Target, a bacteriocin immunity protein from Streptococcus: MTEKEFTEELVDIILSDISMEERNIIIEAKNNIENNEFFYKIIFNLKLRLGFLGIKGKLSPVTSEFYAKLLHDFPGREWGVPIRKLPKDNK

Starting binder, a nanobody (VHH): QVQLQESGGGLVQAGGSLRLSCAASGRTDGVFITGWYRQAPGKERELVATIFLNGVTFYADSVRGRFTIARDNAKNTVYLQMNSLNPEDTAVYYCNAVRLNLEDLTIDFYWGQGTQVTVSS

This is the structural model for those sequences.
Amino acid sequence: MTEKEFTEELVDIILSDISMEERNIIIEAKNNIENNEFFYKIIFNLKLRLGFLGIKGKLSPVTSEFYAKLLHDFPGREWGVPIRKLPKDNK
Amino acid sequence: QVQLQESGGGLVQAGGSLRLSCAASGRTDGVFITGWYRQAPGKERELVATIFLNGVTFYADSVRGRFTIARDNAKNTVYLQMNSLNPEDTAVYYCNAVRLNLEDLTIDFYWGQGTQVTVSS
């Protein structure tokens, strides 16, 4: 998935029937892309913040589908890929 | 640590059905996605079906309408009902769980050892 395709998907989700909590998380991700934040940090933050809603059972169907894509397209070590350390946040 | 144990695999004729089970144990607090992946010889592991804590499900296009994922919360067990099986469904099926670790704020993934499903013509 390219950065352009990712940004277009974020816009689609923002416009969907989702909660304000979900919408604010996605809007923040889009703003960070527009402000040239490192893409790996945007992905990490999305996984964590949406994951927190996930353990509360608060993800809408649209956001749940997006979350499944996020995990699949940007896998961590448990997906059978080699373990990699995340870079320190240098901002 | 989350431990996942698959069962229910085996040999079945084309057009038949199988039901896979995945029992979760250990540190299951914080698990919010459970699902099934499969890997055929020479292919990449692919998503089959997932279920979220709130009951939302997602299916790969190749299995939609034929496979159903369900969860029994009392038993910490997720099932995959596989109907109308064809030889292309032959693979090792892996249970997967996604857990938010609140101690270090990481997303952890857990895998079972896999169960073989073989569909003969």

The site was largely helical. It offered a nonpolar stretch at target L48, G51, F52, G54 and I55, a loop from G57 to S60, a helix bearing S64, Y67, A68 and L71, and a further loop with E78 and W79. All three of the nanobody's CDR loops touched it, as did some framework residues. Numbering runs sequentially along each chain, without an antibody scheme. Every structure and binding outcome here was computed, and nothing was measured.

Each variant was made from the current lead, initially the starting binder, and compared with it. Edits always refer to the binder.

## Variant 1: V56T

For V56T, the model expected binding to hold. Valine in CDR2 lay against target P61 and S64, and the similarly shaped threonine did the same. Its hydroxyl added no hydrogen bond to the target, and the edit was not kept.

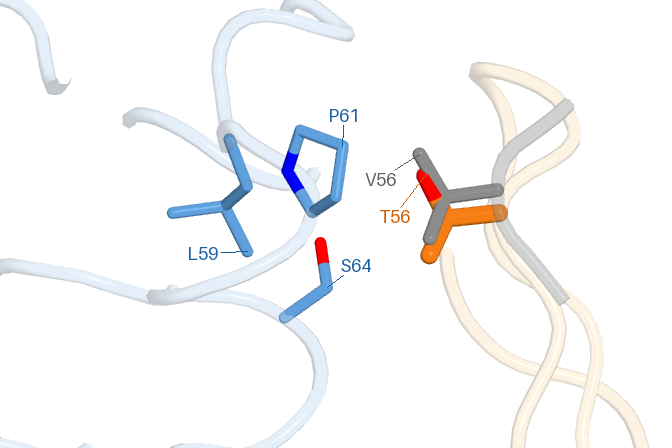
V56T near target L59, P61 and S64, with the old side chain gray, the new one orange and target residues blue. In every panel, a dashed line is a polar contact in that particular model; a bond that most other predictions lack is treated as absent in the text.

## Variant 2: F32M

According to the structural model, F32M greatly decreased binding. The CDR1 phenylalanine had covered target G51, G54, I55 and Y67, whereas the variant could not be placed reliably. Glycines leave a flat patch on a helix, which a ring probably covers better than a flexible chain. The lead was unchanged.

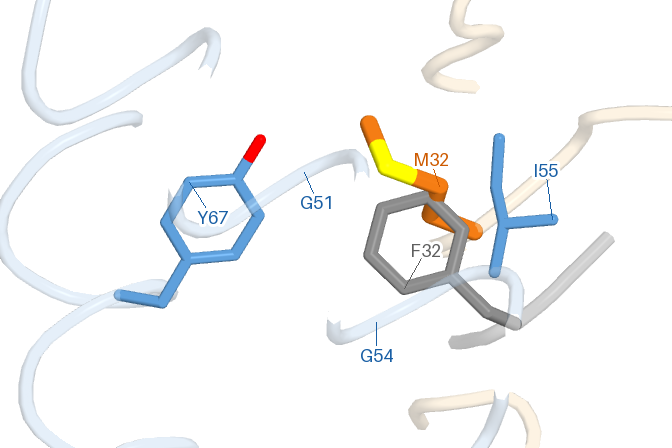
F32M beside target G51, G54, I55 and Y67.

## Variant 3: I107Y

I107Y sent predicted binding far below that of the current lead. Isoleucine in CDR3 had rested against target K47, whose side chain is nonpolar below its charged tip. With tyrosine, no dependable complex emerged, so crowding by the larger ring was only a possible explanation. Isoleucine stayed.

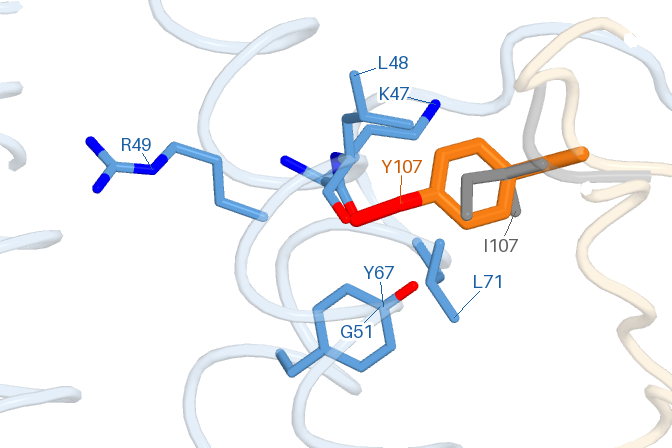
I107Y with nearby target residues, including K47, L48 and Y67.

## Variant 4: N54W

In the N54W variant, the modelled interaction was severely weakened. The CDR2 asparagine had touched target G57 and hydrogen-bonded to the backbone of target L59. Tryptophan is much bulkier and could hardly present a polar group in the same place, which may explain why the binding arrangement became uncertain. It was discarded.

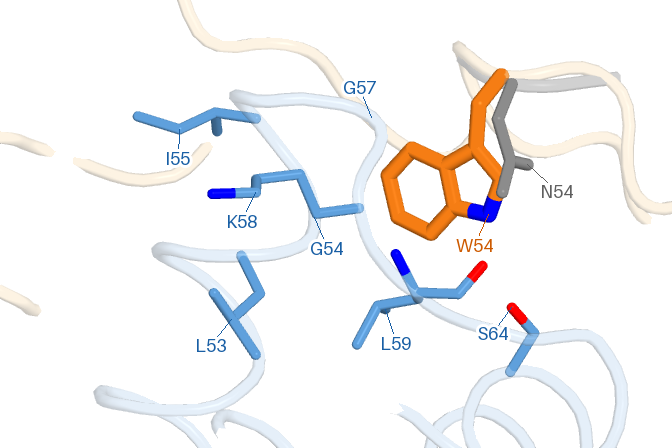
N54W, laid onto the lead's pose, near target G57, K58 and L59.

## Variant 5: L105F/I107Y

L105F/I107Y sharply weakened predicted affinity and was dropped. These CDR3 positions had contacted target L48 and K47, respectively, and with aromatic rings at both, the model found no convincing fit. I107Y had already caused a large loss alone, so this showed only that L105F did not rescue it.

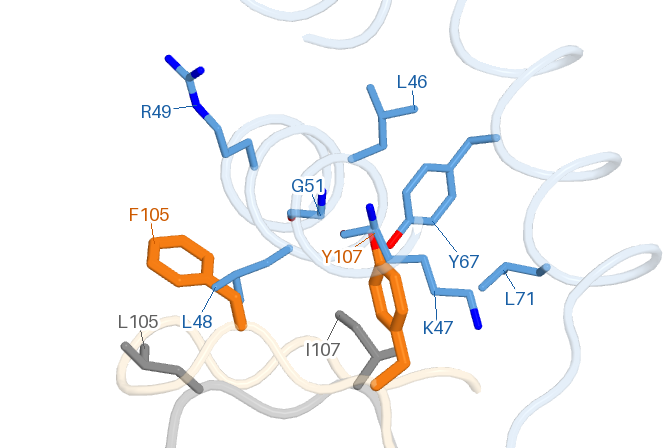
L105F/I107Y, laid onto the lead's pose, around target K47 and L48.

## Variant 6: F32G

For F32G, the model expected binding to fall steeply. Glycine removed the side chain that had spanned target G51, G54, I55 and Y67, and the binder's placement became unreliable. Added loop flexibility may have contributed, but methionine had also fared badly, pointing to the missing ring as the shared cause. F32 was retained.

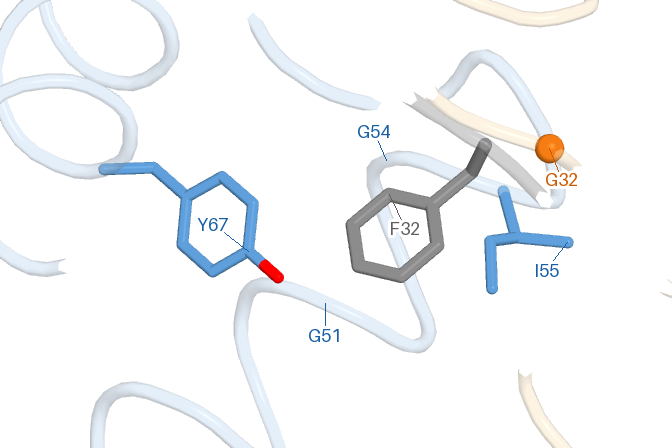
F32G opposite target G51, G54, I55 and Y67.

## Variant 7: F52S

The structural model indicated that F52S greatly decreased binding. The binder's F52, in CDR2, had nestled against target L59, S64 and Y67. Small, polar serine presumably left much of that leucine and tyrosine surface uncovered, though no trustworthy structure was available to confirm it. The edit was set aside.

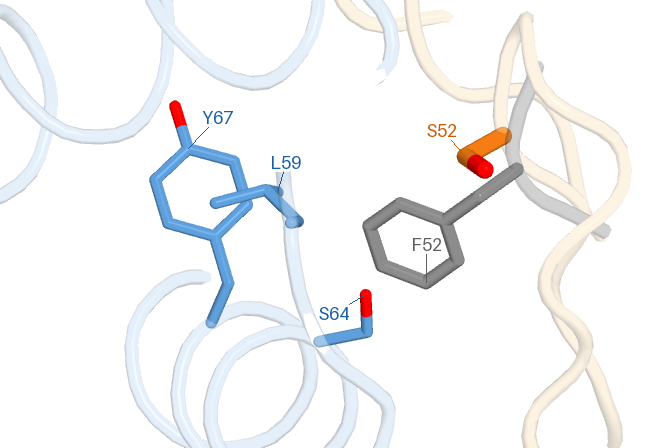
Binder edit F52S near target L59, S64 and Y67.

## Variant 8: G30S

With G30S, predicted binding was about level with the current lead. This CDR1 position only grazed target I55, whether as glycine or as serine. It apparently had room for a small side chain but gained nothing from this one, and the lead stood.

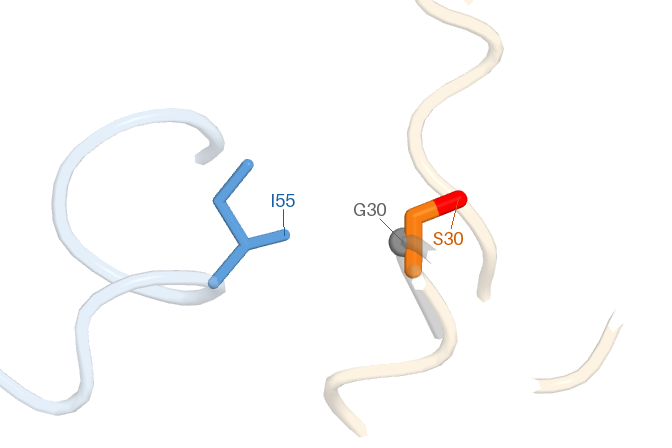
G30S next to target I55.

## Variant 9: V56Y

In the V56Y variant, the modelled interaction was preserved. Tyrosine kept valine's contacts with target P61 and S64 and extended to E65, while binder N54 gained a hydrogen bond to target S64. Position 56 could thus accommodate a large ring, but the extra contacts brought no clear benefit, and the edit was not adopted.

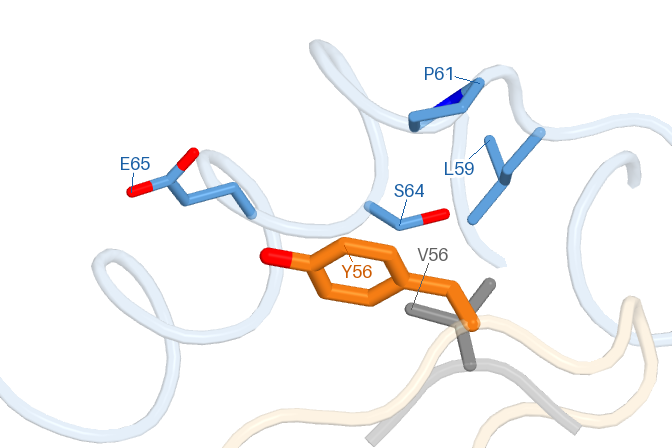
V56Y alongside target L59, P61, S64 and E65.

## Variant 10: F52Y/Y110L

F52Y/Y110L greatly weakened predicted affinity. The first edit added a hydroxyl to the ring facing target L59, S64 and Y67, and the second replaced a CDR3 residue with no consistent target contact. The resulting complex was poorly defined. The hydroxyl may have fitted badly, or Y110 may have supported the shape of CDR3; the pair could not distinguish these possibilities. Neither edit was kept.

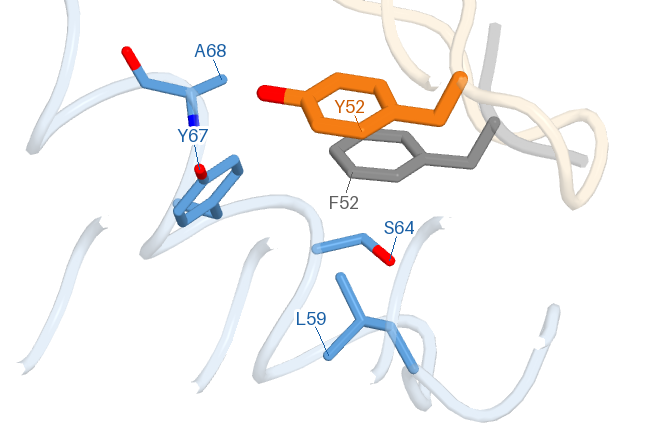
Binder edit F52Y near target L59, S64, Y67 and A68.

## Variant 11: N54H/D108Q

For N54H/D108Q, the model expected a large fall in binding. Binder N54 had hydrogen-bonded to the target L59 backbone, while D108 in CDR3 had only brushed target E78. The variant had no reliable placement and was dropped. As with tryptophan, a ring at position 54 may have suited the target loop poorly, but D108Q could also have been responsible.

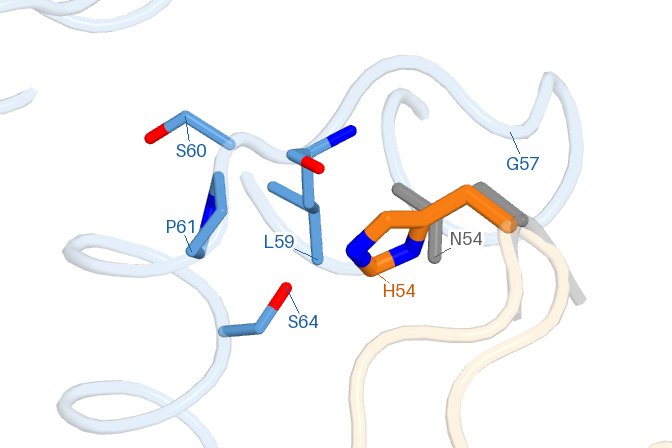
N54H, laid onto the lead's pose, by target G57, L59, S60 and S64.

## Variant 12: F52L/F109M

According to the structural model, F52L/F109M decreased binding substantially. Binder F52 had met target L59, S64 and Y67, and F109 in CDR3 had met target L71, E78 and W79. Both replacements were nonpolar, yet the model could not settle on a complex. Ring shape may have mattered at either position or both. The phenylalanines stayed.

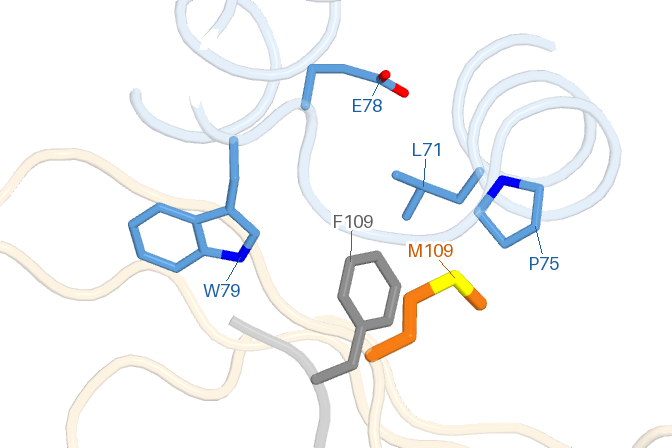
F109M near target L71, P75, E78 and W79.

## Variant 13: G30I/I33M

G30I/I33M left predicted binding roughly flat against the current lead. Isoleucine at 30 still only skimmed target I55. Methionine at 33, also in CDR1, kept the original contact with target Y67 and reached A68 and L71 too. However, the binder shifted, and its framework W111 lost contact with target W79. Gains and losses may have cancelled, and the pair was not carried forward.

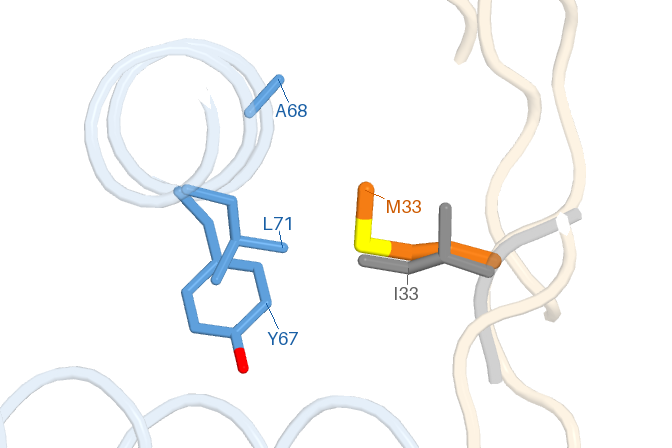
I33M facing target Y67, A68 and L71.

## Variant 14: V56N

In the V56N variant, the modelled interaction was greatly strengthened. Asparagine kept the contacts with target P61 and S64 and added hydrogen bonds to S64 and to the backbone of L59 and S60. Its amide can both donate and accept, and it apparently had a reach and geometry that the hydroxyls of threonine and tyrosine lacked.

Binder N54 also gained a hydrogen bond to the target G57 backbone, and binder F58 reached target K69. Binder Y37 and F109 lost contact with target W79, but the gains seemed to outweigh this. V56N became the current lead.

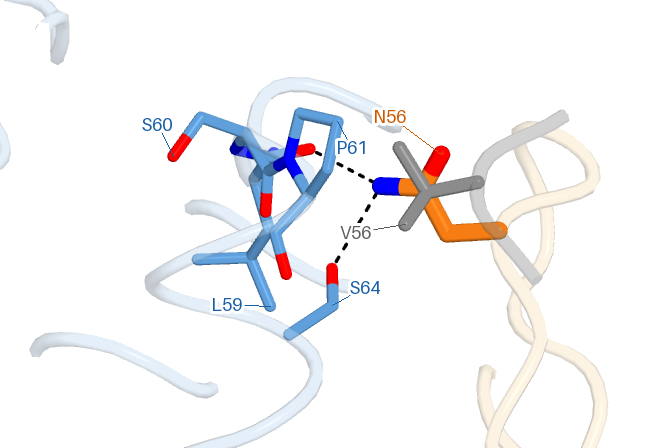
V56N beside target L59, S60, P61 and S64.

## Variant 15: G30N/D104E

G30N/D104E improved predicted affinity. Asparagine at 30 settled against target I55, which glycine, serine and isoleucine had only grazed. In CDR3, aspartate at 104 had made no steady contact, while the longer glutamate just reached the oppositely charged target R84. Binder F109 also regained target W79. Neither edit was tested alone, so the credit could not be divided, and both joined V56N in the lead.

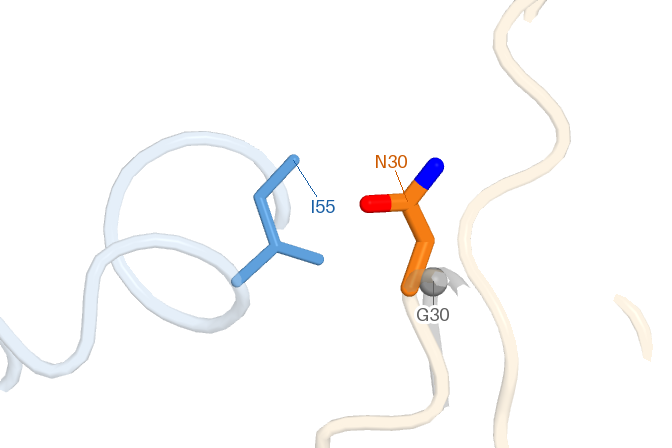
G30N next to target I55, with the previous binder laid onto the new pose.

## Variant 16: I33M

For I33M, the model expected binding to rise. Where isoleucine had touched only target Y67, the longer, unbranched methionine again reached A68 and L71 as well, probably covering more of this nonpolar helix face. Binder framework residue L47 also came against target A68.

The same edit had brought no net gain alongside G30I. Either that partner had masked its benefit or the lead's newer edits had enabled it. This time I33M was carried forward.

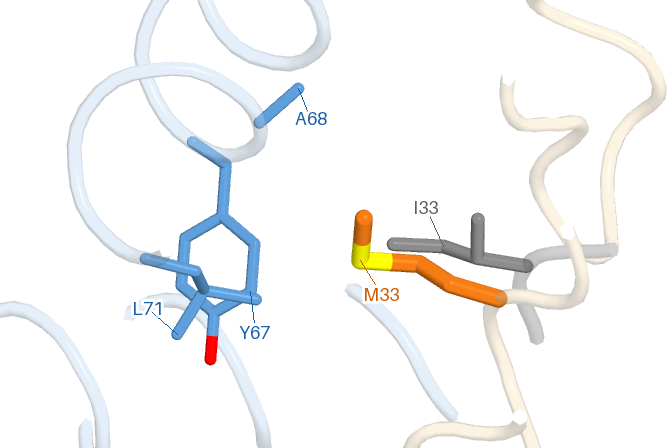
I33M against target Y67, A68 and L71.

## Variant 17: I107R

According to the structural model, I107R decreased binding sharply. In the current lead, isoleucine lay against target K47 and L48. Arginine formed a salt bridge with target E78 and still touched K47, but it lost L48 and put a positive charge close to that lysine. Binder N30, V98 and L105 also lost contact with target I55, L71 and F52, respectively.

Repulsion and poorer packing probably outweighed the salt bridge. Together with I107Y, this suggested that the position needed a compact nonpolar side chain. The edit was rejected.

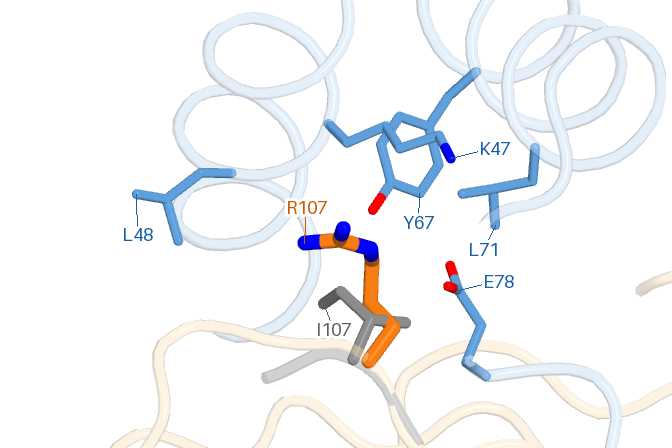
I107R near target K47, L48 and E78, with the previous binder laid onto the new pose.

## Variant 18: F52Q

F52Q took predicted binding far below that of the current lead. Glutamine still touched target L59 and made hydrogen bonds to its backbone and to S64, but it gave up the ring's contact with Y67. The binder shifted, and its L53, N56 and F109 lost packing against target I55, S64 and E78, respectively. An amide had helped at position 56, but here it apparently could not replace a ring that steadied the interface. Phenylalanine stayed.

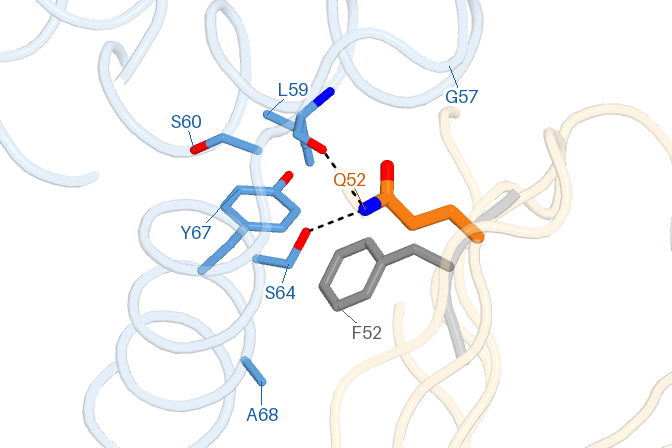
Binder edit F52Q near target L59, S64 and Y67.

## The final design

The best design was variant 16, carrying G30N/I33M/V56N/D104E. Its predicted binding was far better than that of the starting binder, and its interface was modelled with confidence.

Final sequence: QVQLQESGGGLVQAGGSLRLSCAASGRTDNVFMTGWYRQAPGKERELVATIFLNGNTFYADSVRGRFTIARDNAKNTVYLQMNSLNPEDTAVYYCNAVRLNLEELTIDFYWGQGTQVTVSS

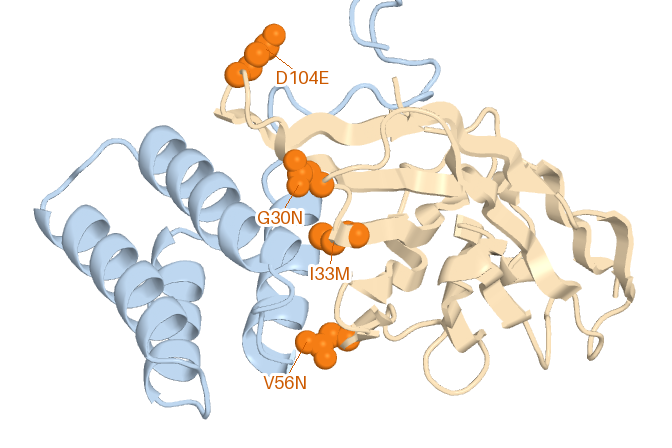
The final complex, with the target pale blue, the binder pale orange and the side chains that differ from the start as orange spheres.

## What this target wants

The predictions favored a nonpolar core with well-placed hydrogen bonds alongside it. Phenylalanine was preferred at binder 32, over target G51, G54, I55 and Y67, and at binder 52, against target L59, S64 and Y67. Methionine at 33 extended that core toward target A68 and L71, at least in the later lead. Asparagines at 54 and 56 suited the backbone of the target loop, with N56 also bonding to target S64 and giving the largest predicted gain.

In CDR3, isoleucine was favored at 107, beside target K47 and L48. Binder L100, L102 and L105 covered target L48, F52 and I55, while F109 and framework residues met target W79, though none of these binder positions was tested alone. Position 30 tolerated varied side chains, and N30 with E104 was favored as a pair.

The predictions argued against removing the rings at 32 or 52, putting a bulky ring at 54, or placing tyrosine or arginine at 107. They also discouraged trading nonpolar packing for a new hydrogen bond or salt bridge: the polar edit that clearly helped on its own kept the packing its position already had.